The target is a bacterial LLM class flavin-dependent oxidoreductase.

Target sequence: MVGREDSEGADRHEHHRHPYRSPGVLAAELATQDHLSNGRLNVGVGAGWMPEEFAAASVPHLFPRRHGHVRETIEIMQGIWSNELFEYHGEFADFPLSGFGHKPIQKPGPPIYFSGLKDPRRSAKRIAKYGLQGWIGIQDSPEDIKRWKGEMKRELDALGRDFPEGFDMCSMIWFVITDEPIDQSPAGKATNLLAGTAQQIEDRLKSYKEAGLTMPLLWPPFRDVPTSKTMDDLKRLTEEIMPKVNAS

Starting minibinder: MFISVDDDQRFFYIKEEEDTITITMEFSSKNENFGFAVSLEVDPDDDPEEVIKELLDIAKKFLKNS

Predicted structure:
């Protein structure tokens, strides 16, 4: 038998396995960004790709693996922020007792939000173990938010715990105001978007608020949307729509 | 590149990578009122400082009126 074990794996996404930053470097960068924000940084971690706008809010680059990398990343960051000397011996990171002097303003560190984990029991355990302050979804409907929050609450109750005070339910949702109504049929992605007429967006935001969303993270649906259009939409959102959403 | 903000405003940092600038800004509301955050890429022909200034004006009005 002639075995040939050359480059069959070379056609895989090897380029996407490039590690970003070591957790130690990442912890130091986030401490700097916390100082630059005057203690207003929130850190999102997830087992998937984080949208660029949330990364621009100083969210760390995500590792390509969902479970082990996220857990070890949280443990390392919190360990580095809370200790002058820290060592870690895990599956994805391993380093001896080392000094990490640069600390964030927020103590014991910036609030940590998580994303990408759709297991309510594991999510509740993470919230309880690490004191996580928020969850970040992508394109969730109001029904998705309500269901997910309820599932996590049930699992937290089973642990004898509750959400931390002010726990933040976030979702990244495309936003654009249009002159014509957007078809809400099941065939399109529009059912989970803040896209449509001002009235459609108002109704949708009321539904999100009732469902337990606390922070919509809005972004234009396409790169080709001019900045001036987004600015006009934001003026209408803040002047025409949000007052009605908040009056109820 | 990082920009400091006033104490009364919450602000996400602006990140500049090669040929793109992305601005993320929180539009905070006081008390338990509903807020939001926005992120956008600045058009190549636009001045990022003017975009930031306009975003800040909208955010300040929202904070005061909410």
């Amino acid at each position: 038998m002639v075995g040939r074990e050359d480059s069959e794996g070379a056609d895989r996404h090897e380029h996407h396995r490039h590690p970003y930053r070591s957790p130690g470097v990442l912890a130091a960068e986030l401490a700097t960004q916390d100082h630059l924000s005057n203690g207003r940084l929130n850190v999102g971690v997830g087992a998937g790709w984080m949208p660029e706008e949330f990364a621009a809010a100083s969210v760390p680059h995500l590792f390509p693996r969902r479970h082990g990398h996220v857990r070890e990343t949280i443990e390392i960051m919190q360990g580095i922020w809370s200790n002058e000397l820290f060592e870690y011996h895990g599956e994805f990171a391993d380093f001896p007792l080392s000094g990490f002097g640069h600390k964030p303003i927020q103590k014991p560190g910036p609030p940590i939000y998580f994303s990408g984990l759709k297991d309510p029991r594991r999510s509740a355990k993470r919230i309880a173990k690490y004191g996580l302050q928020g969850w970040i979804g992508i394109q969730d409907s109001p029904e998705d938010i309500k269901r997910w929050k309820g599932e996590m609450k049930r699992e937290l109750d089973a642990l004898g715990r509750d959400f931390p005070e002010g726990f933040d339910m976030c979702s990244m949702i495309w936003f654009v105001i249009t002159d014509e109504p957007i078809d809400q049929s099941p065939a399109g992605k529009a059912t989970n978007l803040l896209a449509g007429t001002a009235q459609q967006i108002e109704d949708r935001l009321k539904s999100y608020k009732e469902a337990g969303l606390t922070m919509p993270l809005l972004w234009p649906p396409f790169r080709d949307v001019p900045t001036s259009k987004t600015m006009d939409d934001l003026k209408r959102l803040t002047e025409e729509i949000m007052p009605k959403v908040n009056a109820s | 590149m990082f920009i400091s903000v006033d104490d009364d405003q919450r602000f996400f940092y602006i990140k500049e990578e090669e040929d793109t600038i992305t601005i993320t800004m929180e539009f905070s509301s006081k008390n338990e009122n509903f807020g939001f955050a926005v992120s956008l890429e600045v058009d190549p022909d636009d001045d990022p400082e003017e975009v930031i200034k306009e975003l800040l004006d909208i955010a300040k009005k929202f904070l005061k009126n909410s």

Every structure and outcome here is a computer prediction, with no binding measured.

Does p.Asp6Thr/p.Val38Thr damage the interface? The binder's Asp6, in a loop, grazes target Arg40, while Val38, on its fourth strand, rests against target Leu218 and Leu234.

Result: Yes, predicted binding suffers. Thr6 still grazes Arg40, and Thr38 keeps the Leu234 contact but now hydrogen-bonds to Leu218's backbone. A hydroxyl may suit this greasy spot poorly, though either swap could be responsible.

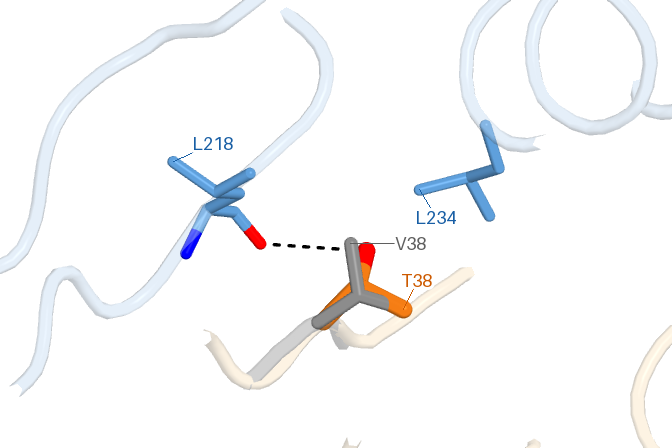
The p.Val38Thr swap beside target Leu218 and Leu234, with the old side chain gray, the new one orange and target residues blue. Only one of the repeated predictions is pictured each time, with dashes for its possible hydrogen bonds; the text follows the consensus of the predictions, so the two can differ.

What does p.Glu41His/p.Asp43Asn do to target engagement? Glu41, on the fourth strand, skims target Arg223 and Thr227. Asp43, in the following loop, touches target Pro226 and hydrogen-bonds to Thr227.

Result: Predicted engagement is about unchanged. Asn43 gives up those contacts and only brushes Arg223, while His41 settles against target Trp219 and Arg223, perhaps compensating.

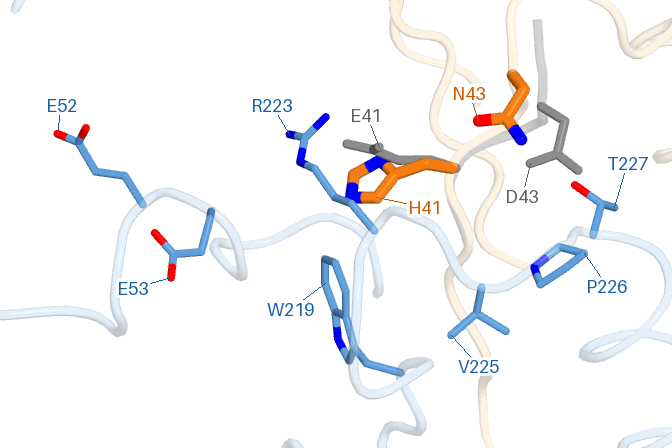
The p.Glu41His/p.Asp43Asn swaps near target Trp219, Arg223, Pro226 and Thr227.

What is the net effect of p.Phe27Gln/p.Asn33Tyr? Phe27, on the third strand, lightly touches target Leu234 and Thr238, and the loop residue Asn33 leans on target Asn246.

Result: A net loss in predicted binding. Tyr33 stays against Asn246, but Gln27 makes no lasting contact, the binder shifts, and its Phe36 leaves target Leu218. Phe27 may support the hydrophobic face, although this candidate cannot separate the swaps.

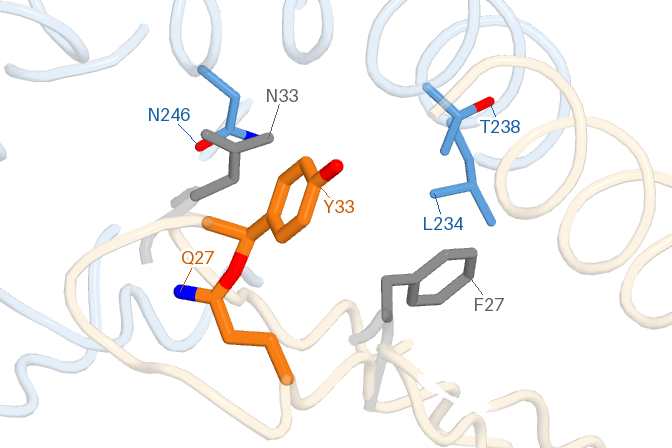
The p.Phe27Gln/p.Asn33Tyr swaps with target Leu234, Thr238 and Asn246.

How does p.Ala37Gln affect binding strength? Ala37, on the fourth strand, forms backbone hydrogen bonds with target Pro216 and Leu218.

Result: Predicted binding strength increases, and this candidate replaces the start as the running best. Gln37 keeps the backbone pairing and reaches target Leu217, while the binder's Ser39 meets target Trp219. The longer side chain probably covers surface that alanine leaves bare.

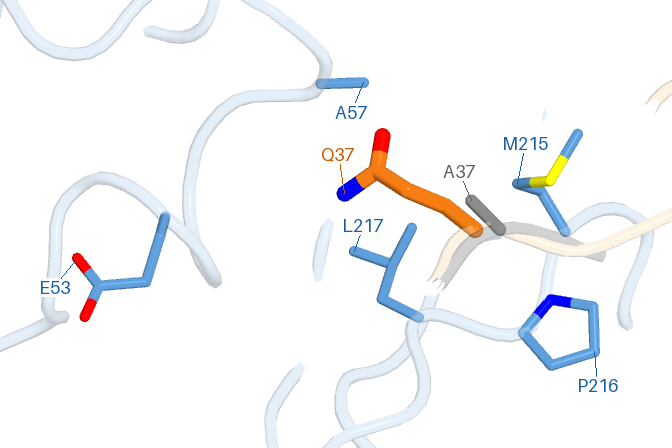
The p.Ala37Gln swap alongside target Met215, Pro216 and Leu217.

Is p.Gly35Val/p.Val38Thr worth pursuing? Gly35, in the loop before the fourth strand, skims target Thr214, Met215 and Pro216. Val38 sits against target Leu218 and Leu234.

Result: No, it is predicted to bind far worse. Val35 pairs backbones with Thr214 and contacts Met215, and Thr38 again bonds to Leu218's backbone. The binder moves, however: its Phe34 loses a hydrogen bond to target Asn246, and its Phe36 leaves Leu234. Thr38 has now accompanied two losses, though never alone.

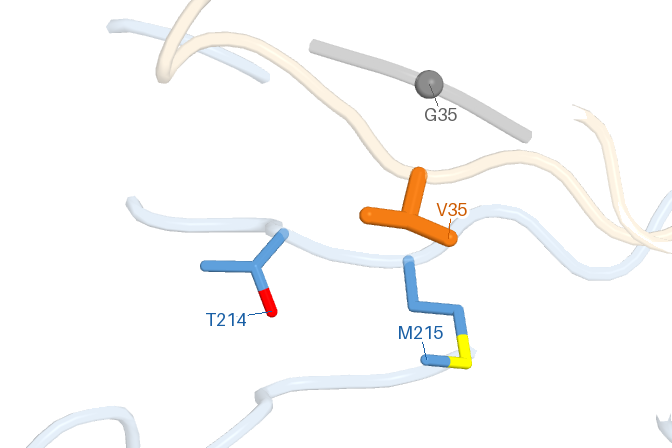
The p.Gly35Val swap beside target Thr214 and Met215.

Does p.Glu32Met harm the interface? Glu32 lies in a loop, without lasting target contact.

Result: No, predicted binding holds. Met32 finds no partner either, which probably explains the tolerance despite some rearranged contacts nearby.

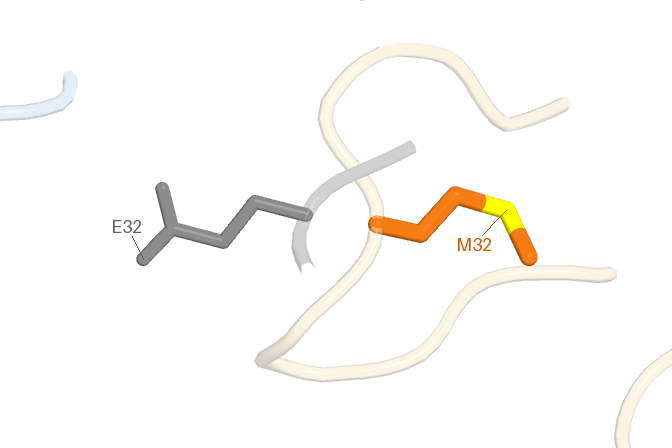
The p.Glu32Met swap, with no target residue close enough to draw.

What follows from p.Glu26Gln for target engagement? Glu26, on the third strand, just reaches target Met215.

Result: Engagement is predicted to stay about level. The binder shifts, but Gln26 keeps the same faint contact, suggesting the charge matters little.

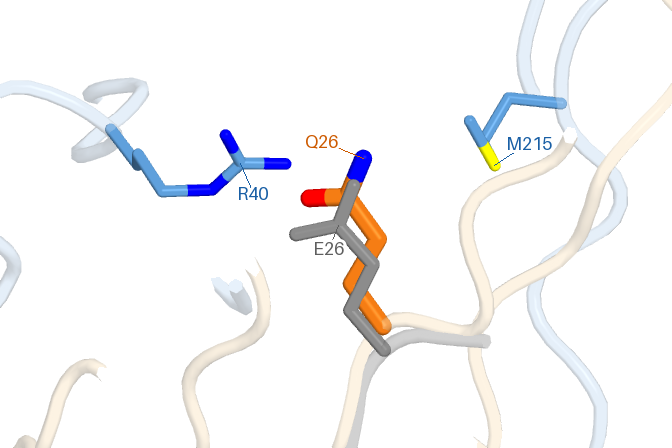
The p.Glu26Gln swap near target Arg40 and Met215.

What is the net effect of p.Glu32Met/p.Asn33Thr? In this loop, Glu32 has no regular partner and Asn33 rests on target Asn246.

Result: No net effect is predicted. Met32 brushes Asn246, and Thr33 grazes target Lys209 and Thr214. Asparagine appears dispensable at position 33.

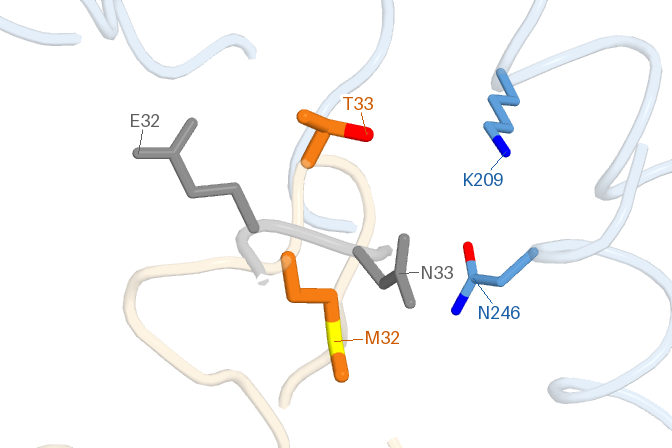
The p.Glu32Met/p.Asn33Thr swaps near target Lys209 and Asn246.

How does p.Glu17Ser/p.Ile58Tyr affect binding strength? Glu17, on the second strand, sits near the like-charged target Glu52. Ile58, in the binder's helix, nestles against target Leu234, Lys235 and Thr238.

Result: Computed binding strength is essentially unaffected. Ser17 removes the like-charge pairing. Tyr58 trades Thr238 for target Met231, hydrogen-bonding to its backbone, but the binder's Glu54 loses its salt bridge to Lys235. Gains and losses may cancel.

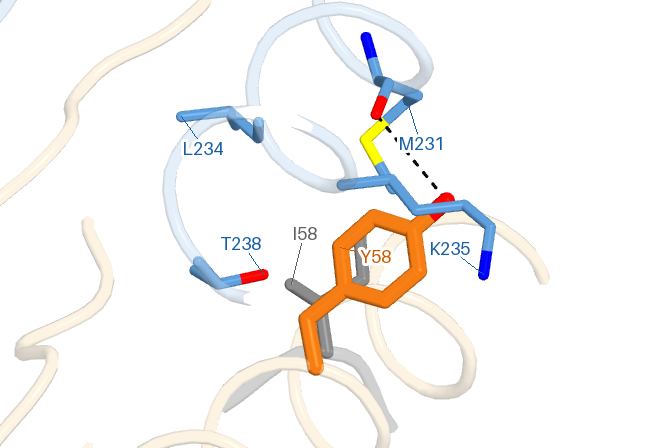
The p.Ile58Tyr swap among target Met231, Leu234, Lys235 and Thr238.

Is p.Thr20Ile worth pursuing? Thr20, on the third strand, has no persistent target contact.

Result: Not for binding, which is predicted to stay about the same. Ile20 only grazes target Arg223, probably burying too little surface to matter.

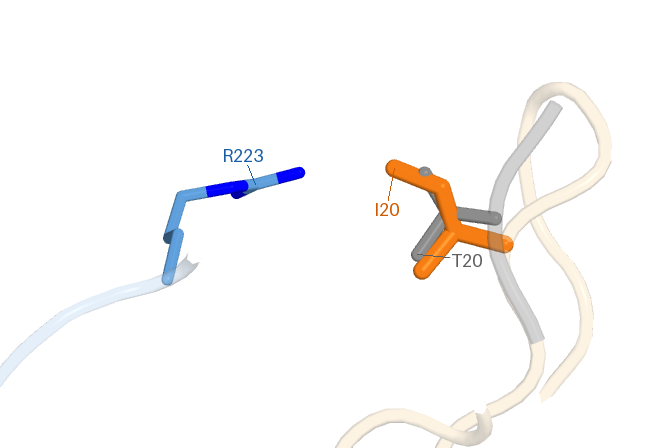
The p.Thr20Ile swap near target Arg223.

Does p.Phe11Met damage the interface? In the running best, the loop residue Phe11 lies against target Ser37 and Ser58.

Result: No, modelled binding holds. Met11 keeps neither contact, so the ring likely gains little from these small polar neighbours.

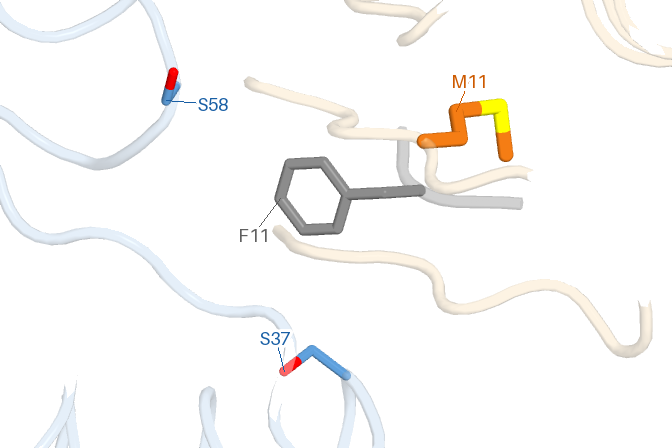
The p.Phe11Met swap with target Ser37 and Ser58.

What does p.Val42Leu/p.Asp43Thr mean for engagement? In the loop before the helix, Val42 skims target Thr227, while Asp43 hydrogen-bonds to it and touches target Pro226.

Result: Little change in engagement is expected. Leu42 still skims Thr227 and Thr43 lets go, but the binder's Asp46 now hydrogen-bonds to Thr227, possibly standing in.

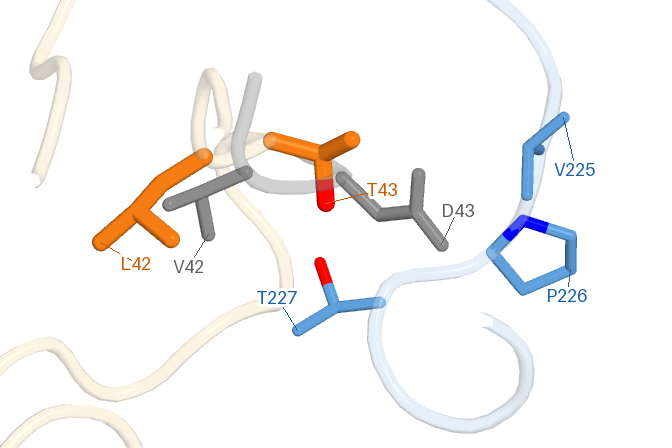
The p.Val42Leu/p.Asp43Thr swaps beside target Val225, Pro226 and Thr227.

What is the net effect of p.Gly35Pro/p.Leu55Met? Gly35 lightly touches target Thr214, Met215 and Pro216, and Leu55, in the helix, contacts target Met231.

Result: A net gain in predicted binding, so both swaps join Gln37 in the running best. Pro35 sits against Met215, and Met55 spans Met231 and target Leu234. As the binder shifts, its Phe27 gains Leu234 and its Gln37 gains Met215, although Phe34 and Phe36 shed some contacts. Proline may stiffen the loop and flexible methionine may fit the hydrophobic surface better, but neither can be credited alone.

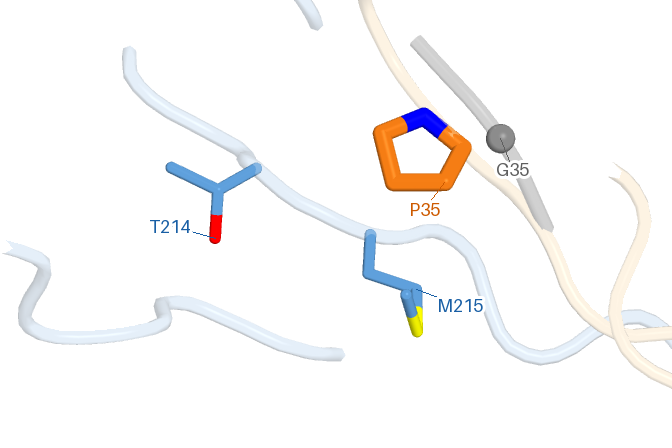
The p.Gly35Pro swap beside target Thr214 and Met215.

How does p.Phe2Tyr affect binding strength? Phe2, on the first strand, now lies against target Arg4 and Glu5.

Result: Predicted strength hardly moves. Tyr2 makes no lasting contact, suggesting that this target loop contributes little.

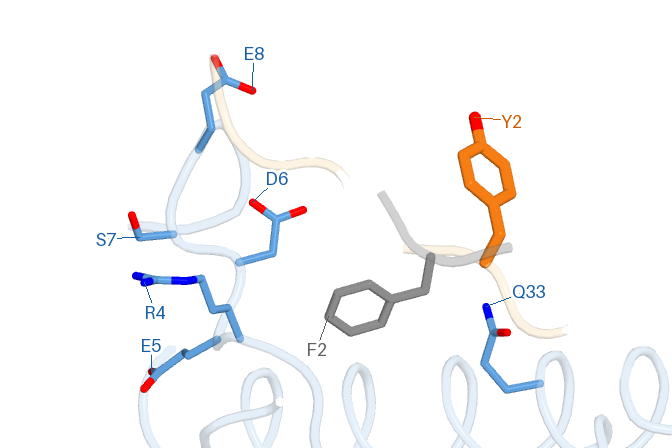
The p.Phe2Tyr swap near target Arg4, Glu5 and Gln33.

Is p.Ser29Gln/p.Pro35Val worth pursuing? Both positions are in a loop, where Ser29 brushes target Asn246 and Pro35 rests on target Met215.

Result: No, predicted binding is far worse. Gln29 hydrogen-bonds to Asn246, and Val35 pairs backbones with target Thr214 while retaining Met215. Yet the binder shifts, and its Phe27, Phe34 and Gln37 lose target Leu234, Val245 and Met215 respectively, despite some new contacts elsewhere. Both Val35 candidates fare badly, so the extra backbone pairing may pull the binder out of place, though each carries a second swap.

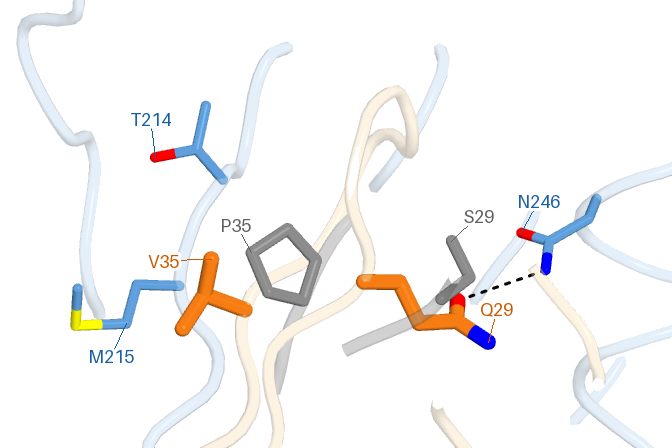
The p.Ser29Gln/p.Pro35Val swaps with target Thr214, Met215 and Asn246.

Does p.Asn31Asp harm the interface? Asn31 is a loop residue with no regular target partner.

Result: No, binding is predicted to hold. Asp31 also stays clear of the target, so its charge probably has little to act on.

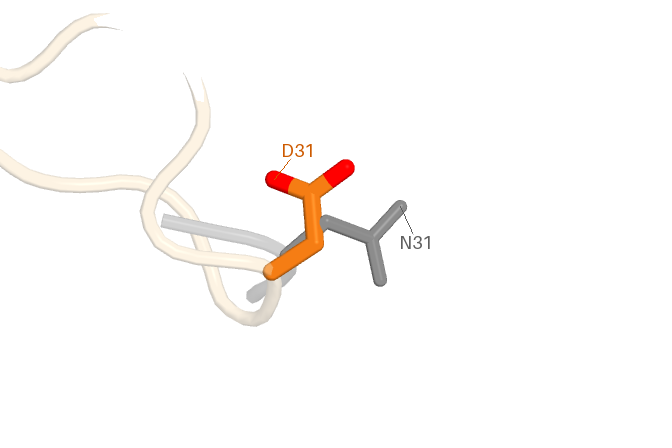
The p.Asn31Asp swap, with no target residue near enough to show.

The overall best carries p.Gly35Pro/p.Ala37Gln/p.Leu55Met. It is predicted to bind far better than the start, with a confidently modelled interface.

Final minibinder: MFISVDDDQRFFYIKEEEDTITITMEFSSKNENFPFQVSLEVDPDDDPEEVIKEMLDIAKKFLKNS

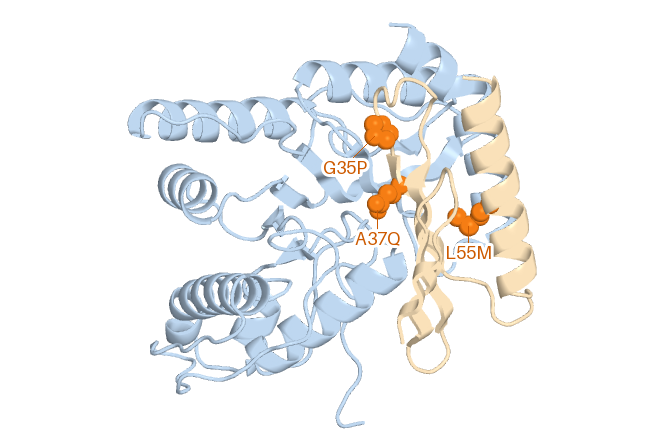
The final complex, with the target pale blue, the binder pale orange and the changed side chains as orange spheres.

So what does this target want? The predictions favor a binder strand that pairs with the backbone of target Pro216 and Leu218, with a longer side chain such as Gln37 covering target Met215 and Leu217. Around it, the binder's Phe34 and Phe36, never swapped here, fill a hydrophobic patch including target Leu205, Pro216, Leu237 and Met242. Its Phe27, Val38, Met55, Ile58 and Phe62 supply nonpolar bulk along the target helix from Met231 to Met242, and Pro35 with Met55 is the favored combination. At the rim, the binder's Glu41, Glu54 and Lys61 form salt bridges with target Arg223, Lys235 and Glu239.

Binder positions 2, 11, 20, 26, 31 and 32 tolerate the swaps tried, and even Asp43's hydrogen bonds appear replaceable. The predictions argue against valine at 35 and polar residues at 27 or 38, although each was tried only alongside another swap. Above all, they discourage chasing a new hydrogen bond at the expense of the hydrophobic fit.